Engineer: The target is the phage gp6-like head-tail connector protein from Aeromonadaceae.

Target sequence: MLLITVAEAKAQCRIEPDEVDEDALLTGLIEAAISHIQSDINKPLVAVGEEGQVLTPALKLAALLLIGHWYTNREAVVTGTIATTLPLAYESLIHPYREIVVG

Starting minibinder sequence: SEEDEAIVELAQVLMEAIDYVEEKAKEGESPEEILRSFELLMSLANFILDRADNGKFKKTRKLLKKLKNAIGKSIDELEEILEEN

Co-folded model of the target and the binder:
């Protein structure tokens, strides 16, 4: 089950709700955003009531920020090239959830 | 309700993200990166507004509209700067 819906991704990317030509791309971007955040915070993102990090409002905005960023910079297929440049606000949204992995 | 609290919380988090980007602009971050960030934040503001029912979220909608106006002015200023370069 996706923690962020395709409809939500469409709203962020300003795609009409009934436009389906990019549903596969958007699904891939949602999965990439979730995967990126999980790696960044070193925790699984889970639904309420499950073990892990719940998708809080800040983390939801972080995911939407990534989706919109990658969509704007990549019109066809997401690759690793675009993912190396993150939006500035992403740091502010994600920082409180990072675990220190030093030591 | 829990959905009502989420809408208010999303707007508050958005405001904090805007403040962060504004701080980076004052620190001299590139105009292109600041512009891109504000465009994404504008999209987030619209996302939240689309979910905030007019009758239930009057204060939150007012805040979001103020934030959109501020972001829009920043975008206009940045576009002018980039146009000169």
């Amino acid at each position: 089950m996706l923690l962020i819906t395709v409809a939500e991704a469409k709203a962020q990317c300003r795609i009409e709700p009934d436009e389906v030509d990019e549903d596969a791309l958007l699904t891939g971007l949602i999965e990439a955003a979730i995967s990126h955040i999980q790696s960044d915070i070193n925790k699984p993102l889970v639904a309420v009531g499950e073990e892990g990090q719940v998708l809080t409002p800040a983390l939801k905005l972080a995911a939407l920020l990534l989706i919109g960023h990658w969509y704007t910079n990549r019109e066809a297929v997401v690759t690793g090239t675009i993912a190396t440049t993150l939006p500035l606000a992403y740091e502010s949204l994600i920082h409180p959830y990072r675990e220190i992995v030093v030591g | 309700s829990e959905e009502d609290e989420a809408i208010v919380e999303l707007a508050q988090v958005l405001m904090e993200a805007i403040d962060y980007v504004e701080e980076k602009a004052k620190e001299g971050e590139s105009p292109e990166e600041i512009l891109r960030s504000f465009e994404l934040l504008m999209s987030l503001a619209n996302f939240i507004l689309d979910r905030a029912d007019n009758g239930k979220f009057k204060k939150t909608r007012k805040l979001l509209k103020k934030l959109k106006n501020a972001i829009g002015k920043s975008i206009d200023e940045l576009e002018e700067i980039l146009e000169e370069n």

Analyst: All structures and outcomes here are computed predictions, with no experimental check behind them.

Engineer: What does the binder mutation D53P do?

Analyst: It comes out behind the starting design in the prediction. D53 sits in a loop with no steady hold on the target, yet the proline variant cannot be placed reliably. Proline restricts the backbone and may distort the loop, but no lost contact explains the result. D53 stays.

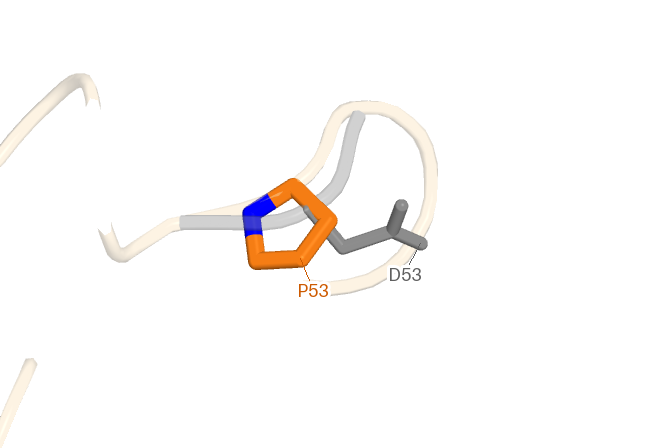
D53P, with the old side chain gray and the new one orange; target residues, blue in close-ups, are too distant to appear here. In every panel, a dashed line is a polar contact in that particular model; the text goes by what most predictions agree on, which may be fewer bonds.

Engineer: What about A6E, in helix 1?

Analyst: Computed binding goes up, and this variant becomes the current lead. Alanine makes no lasting contact, whereas the longer, negatively charged glutamate forms a salt bridge with target K60. Binder A17 also settles against target L93. The new charge pair is the likeliest source of the gain.

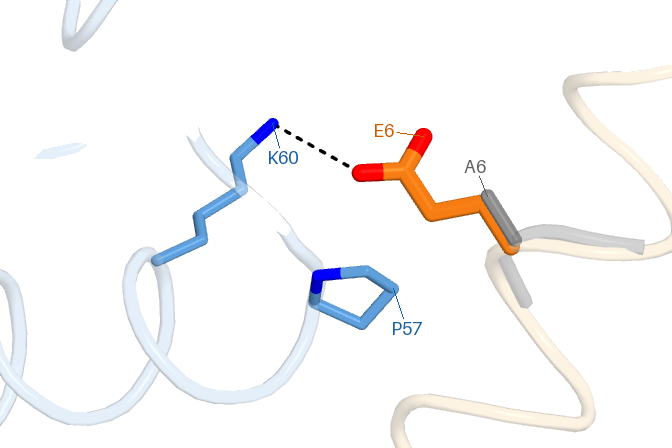
A6E with target residues P57 and K60.

Engineer: How does N46D fare, in helix 2?

Analyst: It is predicted to be tolerated, with no real gain, so the current lead keeps N46. Asparagine only grazes target R14. Aspartate forms a salt bridge with it, and binder S43 gains a hydrogen bond to the same arginine. The cost of pulling charged groups out of water may offset that attraction.

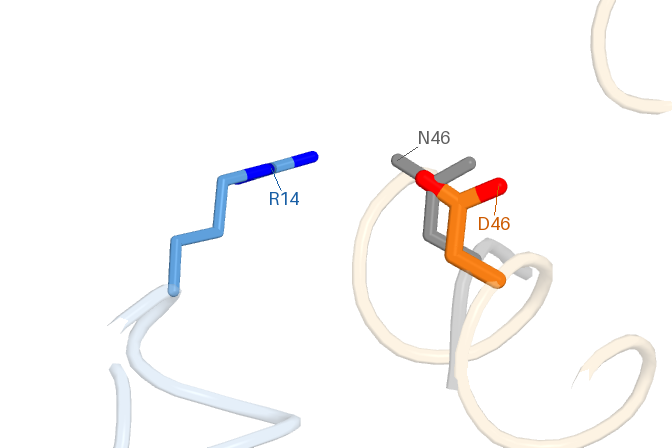
N46D with target residue R14.

Engineer: And Y20W, back in helix 1?

Analyst: This is a better predicted binder, so W20 joins E6 in the current lead. Tyrosine rests against target L88, E91 and S92. Tryptophan keeps those neighbors and also reaches target H95, with a hydrogen bond. Some contacts shift elsewhere, but the larger ring probably helps by covering more of this partly polar patch.

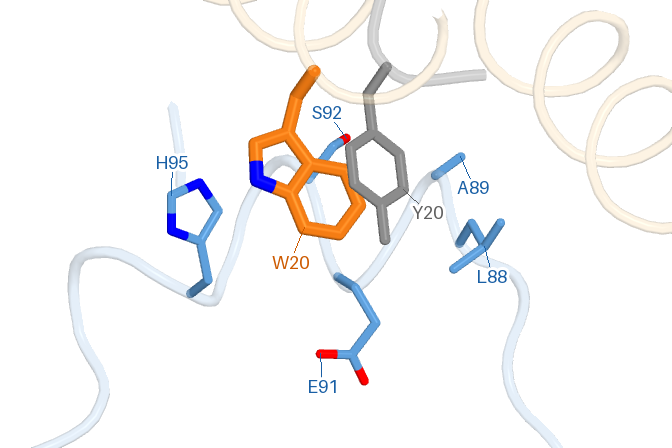
Y20W among target residues L88, A89, E91, S92 and H95.

Engineer: What happens with E9V/W20K/E29Y?

Analyst: Computed binding goes down sharply, and none of these is kept. V9 touches target P57 as glutamate does, and Y29, in a loop, meets target L88 more fully. K20, however, retains only target S92, giving up L88, E91 and H95. Trading a broad ring for a flexible chain is the main suspect, though this variant does not isolate it.

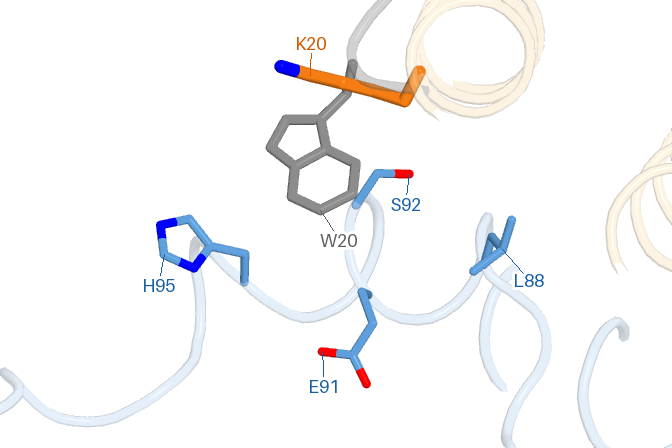
W20K among target residues L88, E91, S92 and H95.

Engineer: How does E6Y/E29D/R51M compare?

Analyst: It is inferior to the current lead by the score. Y6 lies against target P57 but cannot form the salt bridge with K60. In helix 2, M51 loses the arginine's contact with target E8, while D29 remains marginal at target L88. Removing charges that complement the target plausibly hurts, but each mutation's share is unknown.

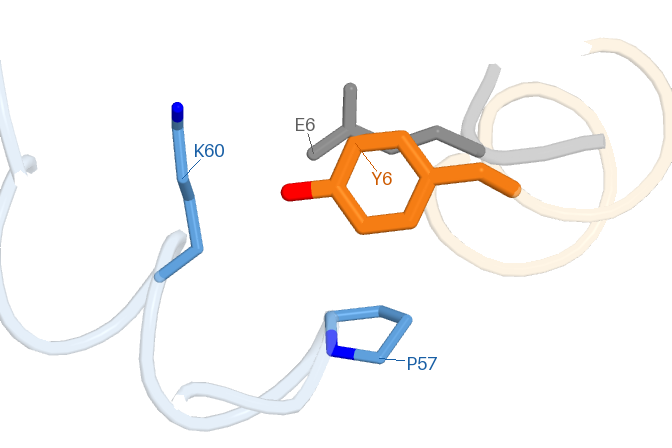
E6Y with target residues P57 and K60.

Engineer: What does F47I do on its own?

Analyst: It is predicted to be severely damaging. From helix 2, phenylalanine spans target E8, A11, Q12 and L64, of which isoleucine keeps just Q12. Nearby, binder L40 loses target H69, binder L44 loses target L64, and binder S43 loses its hydrogen bond to target Q12. A shorter, branched side chain seems unable to replace the ring in seating this helix.

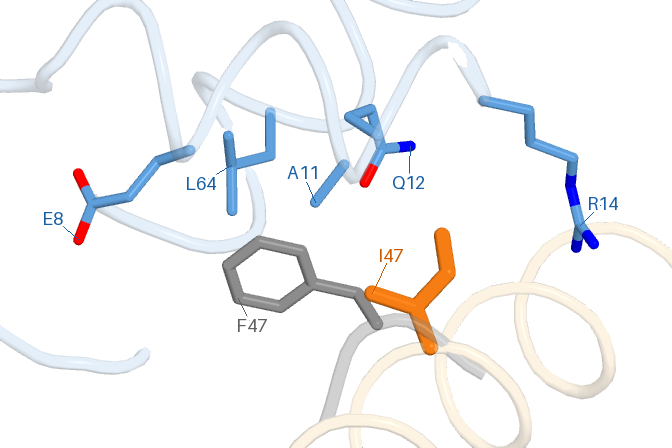
F47I among target residues E8, A11, Q12, R14 and L64.

Engineer: Where does V13A/W20Y/S43G land?

Analyst: Behind the current lead in the prediction. Each mutation trims a side chain. A13 still touches target A58 but no longer reaches L61, Y20 gives up target H95, and G43 lacks the hydroxyl that hydrogen-bonds to target Q12. The setback agrees with the earlier preference for tryptophan over tyrosine, although the other mutations may contribute.

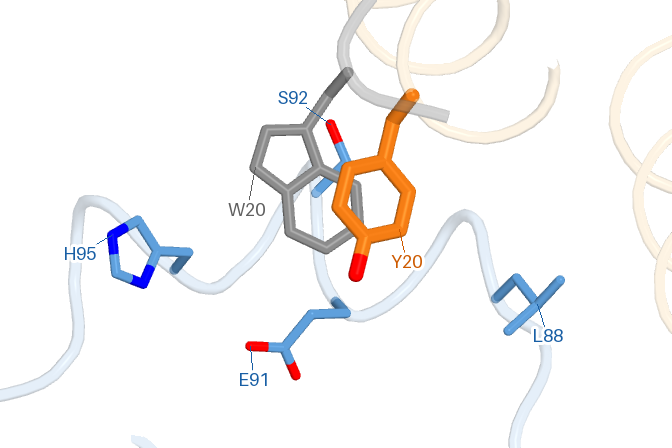
W20Y among target residues L88, E91, S92 and H95.

Engineer: What about L14F, in helix 1?

Analyst: That variant is a far poorer predicted binder, with no dependable placement on the target. L14 only brushes target L61, so its contacts hardly explain such a drop. One possibility is that the bulkier ring disturbs how the binder's own helices fit together.

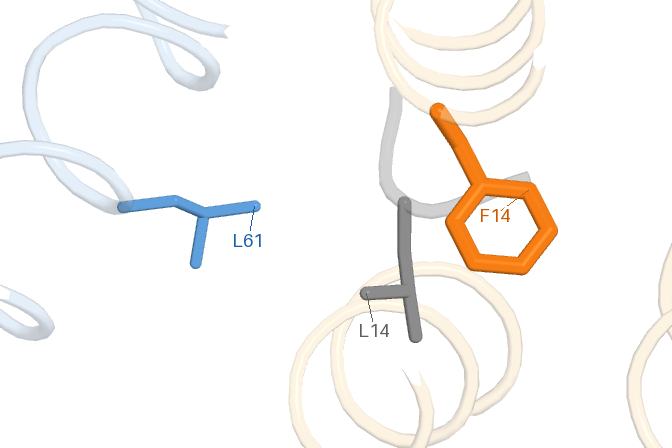
L14F with target residue L61.

Engineer: And S43H, in helix 2?

Analyst: Computed binding goes down. Serine hydrogen-bonds to target Q12, while histidine makes only glancing contact with it. Histidine can form hydrogen bonds too, but its larger ring probably puts the bonding atoms at an unsuitable distance or angle. S43 stays.

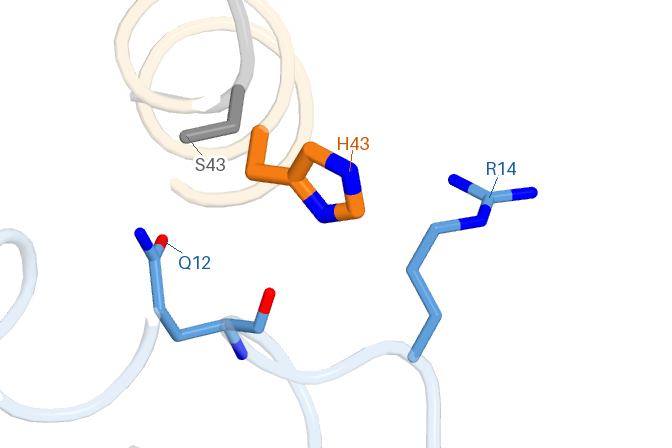
S43H with target residues Q12 and R14.

Engineer: What comes of L10F/V13L/L44M?

Analyst: It comes out far behind in the prediction. F10 adds target K60 to its contacts, and L13 adds target P57 and L93. But M44 loses target L64, binder A17 loses target L93, and binder W20 no longer nestles against target L88 and H95. Extra bulk on helix 1 may shift the tryptophan out of place, though the effects cannot be separated. Local contacts can grow while the overall fit declines.

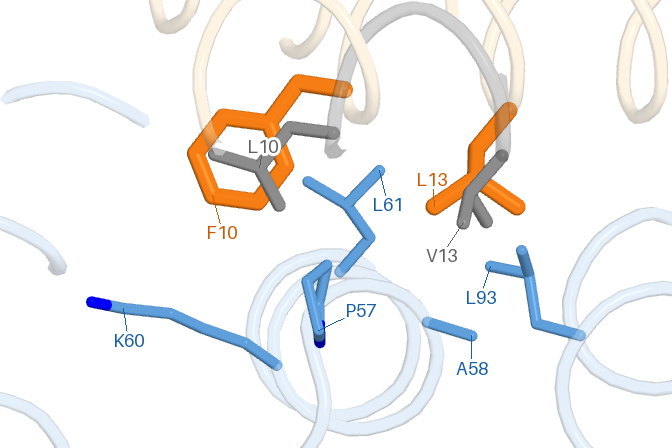
V13L and L10F among target residues P57, A58, K60, L61 and L93.

Engineer: How about W20N/S37Y/R51K?

Analyst: The combination is predicted to be highly damaging, and its pose is too uncertain to read new contacts. In the current lead, W20 covers the patch around target H95, S37 hydrogen-bonds to the backbone of target L88 and A89, and R51 meets target E8. Asparagine may be too small for its site, or tyrosine too large, but no single mutation can be blamed.

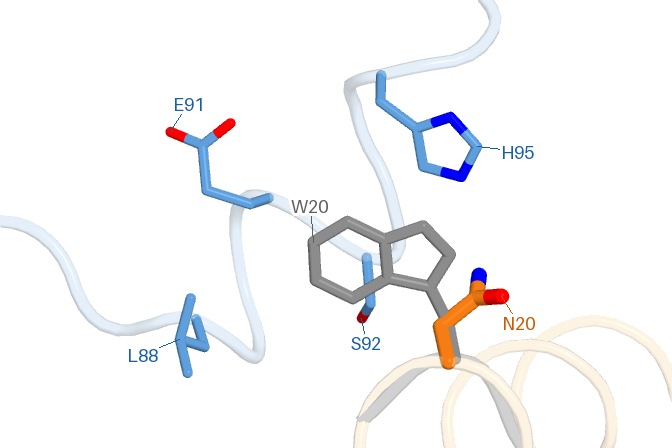
W20N, with the variant laid onto the earlier design's pose, beside target residues L88, E91, S92 and H95.

Engineer: What is the effect of L10Y?

Analyst: It makes a poorer predicted binder. Tyrosine contacts target P57 and L61 just as leucine does, but binder A17 loses target L93, and the hydrogen bond from binder S43 to target Q12 disappears. A rigid ring may fit this nonpolar spot awkwardly, which would also be consistent with the variant containing F10.

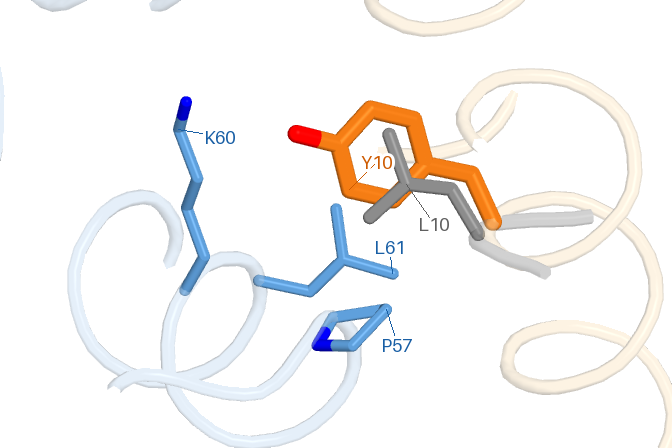
L10Y with target residues P57, K60 and L61.

Engineer: What does E29D/E33I/R36H give?

Analyst: A variant that is greatly inferior by the score and has no reliable bound arrangement. The original residues, in the loop and helix 2, only skim the target: E29 at target L88, E33 at target P87 and L88, and R36 at target H69 and P87. Such light contacts do not account for the size of the loss.

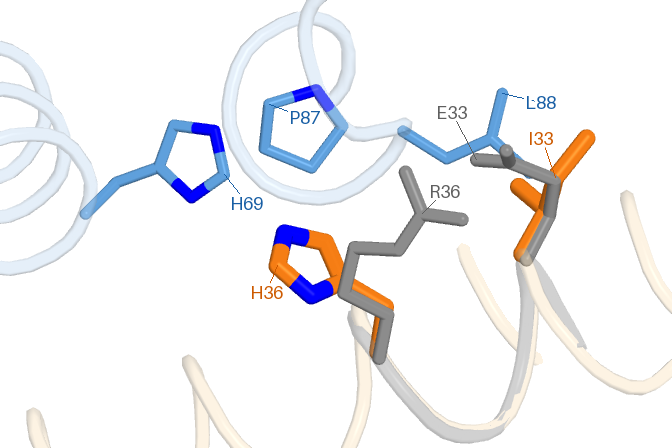
R36H and E33I, with the variant laid onto the earlier design's pose, beside target residues H69, P87 and L88.

Engineer: And L10M/I34R/N46D?

Analyst: It comes out ahead in the prediction, and all three mutations enter the current lead alongside E6 and W20. Flexible, nonpolar M10 preserves the contacts with target P57 and L61. R34, in helix 2, drops a faint contact with target L88, which binder V21 now meets. D46 forms a salt bridge with target R14. Since N46D alone makes little difference in an earlier background, the gain cannot simply be credited to that bridge, and neither of the other mutations is isolated.

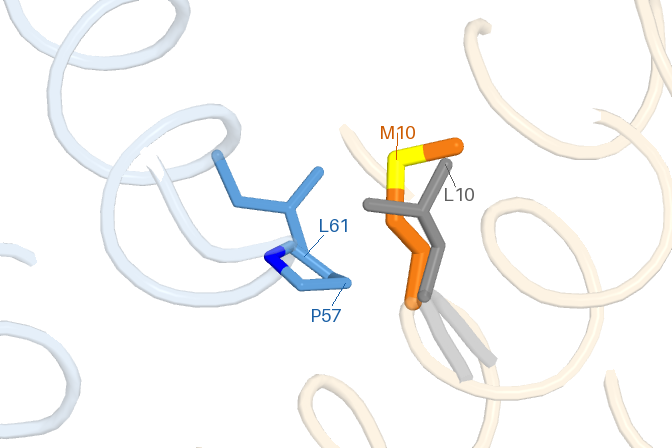
L10M with target residues P57 and L61.

Engineer: How does L40D do, in helix 2?

Analyst: Computed binding is about unchanged, and L40 stays. Leucine lies against target L65, H69 and P87, while aspartate keeps only L65. Binder S37 also loses its hold on target A89. The contacts do not explain why a charge is accepted here despite those losses.

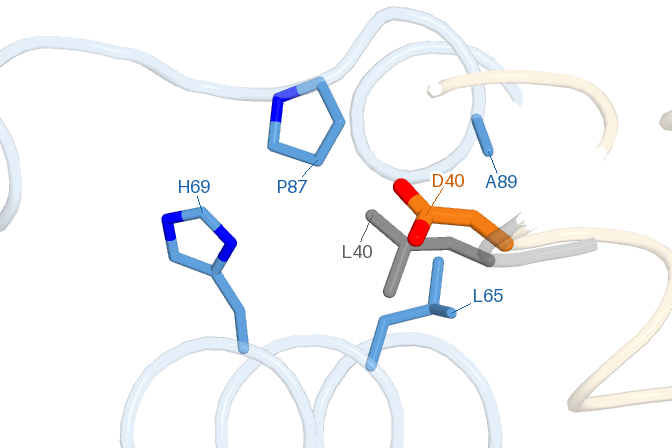
L40D among target residues L65, H69, P87 and A89.

Engineer: What about S37A/E39Q/N54A?

Analyst: It is roughly level with the current lead by the score and is not carried forward. A37 gives up the hydrogen bonds to the backbone of target L88 and A89 but sits against both residues, which may compensate. Binder positions 39, in helix 2, and 54, in a loop, have no persistent target contact before or after.

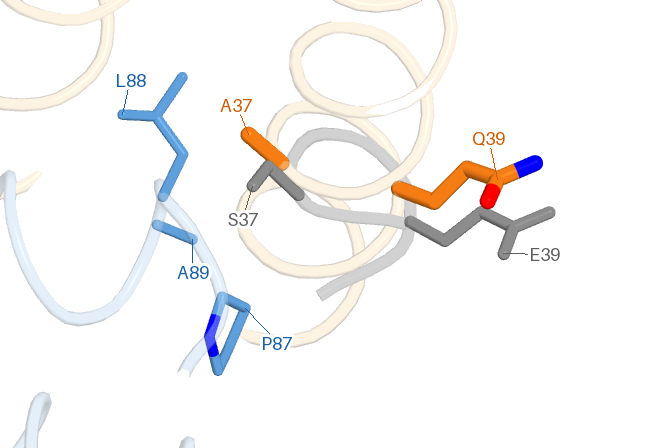
S37A and E39Q with target residues P87, L88 and A89.

Engineer: How does L40V compare with the current lead?

Analyst: It is predicted to be damaging. Valine keeps target L65 and P87 but loses H69. That loss is not a sufficient explanation, because the tolerated aspartate loses H69 too. Valine branches right next to the backbone, and that shape may suit this helical site poorly.

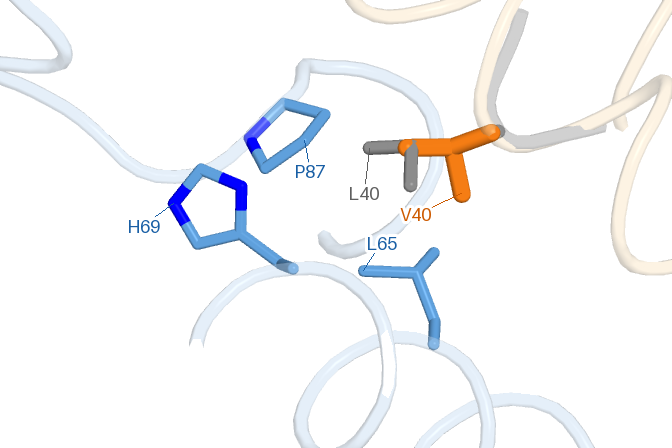
L40V with target residues L65, H69 and P87.

Engineer: And S37A by itself?

Analyst: It is predicted to be tolerated, without improvement, so S37 remains. Alanine again trades the backbone hydrogen bonds for close contact with target L88 and A89. Binder L40 gains target A89 and loses H69, among other shifts. This suggests that the hydroxyl is dispensable when another small side chain takes its place.

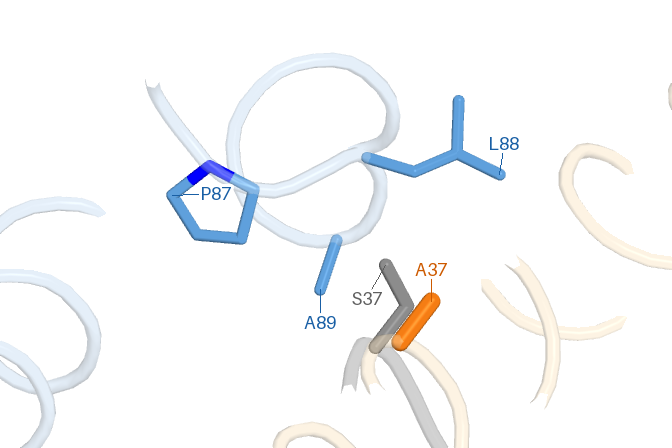
S37A with target residues P87, L88 and A89.

Engineer: Which design is best overall?

Analyst: The one carrying A6E/L10M/Y20W/I34R/N46D. It is a far better predicted binder than the starting design, and its interface is modelled with confidence.

Final sequence: SEEDEEIVEMAQVLMEAIDWVEEKAKEGESPEERLRSFELLMSLADFILDRADNGKFKKTRKLLKKLKNAIGKSIDELEEILEEN

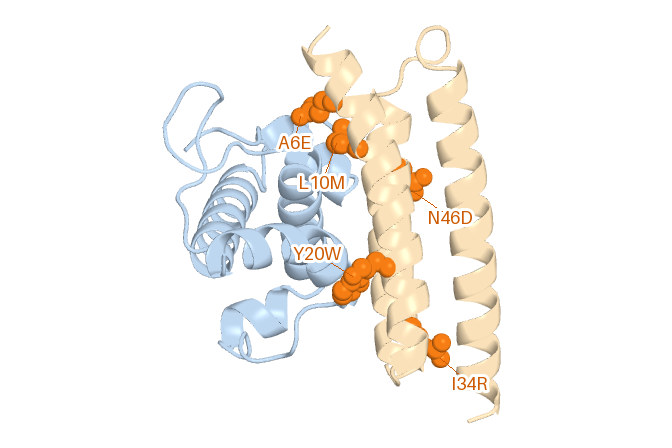
The whole final complex, with the target pale blue, the binder pale orange and the side chains that differ from the start as orange spheres.

Engineer: So what does this target want from a binder?

Analyst: On helix 1, the predictions favor glutamate at position 6 to pair with target K60, and tryptophan at 20 to cover target L88, E91, S92 and H95. Each is supported by a single mutation. Between them, moderately sized nonpolar side chains suit the target's P57, A58 and L61 patch: methionine or leucine at 10, and valine at 13.

On helix 2, they favor phenylalanine at 47 against target E8, A11, Q12 and L64, and serine at 43 to hydrogen-bond with target Q12. The best design also keeps L44 against target L61, L64 and L65, and R51 beside target E8. Position 37 accepts serine or alanine, and position 40 leucine or aspartate. Binder D46 and D50 pair with target R14, though D46 shows no predicted benefit alone.

The predictions argue against proline at 53, tyrosine at 10, phenylalanine at 14, valine at 40, histidine at 43 and isoleucine at 47. Less directly, the combined variants warn against replacing the ring at 20 with lysine or asparagine, enlarging 10 and 13 together, and assuming that residues at the edge of the interface are free to change.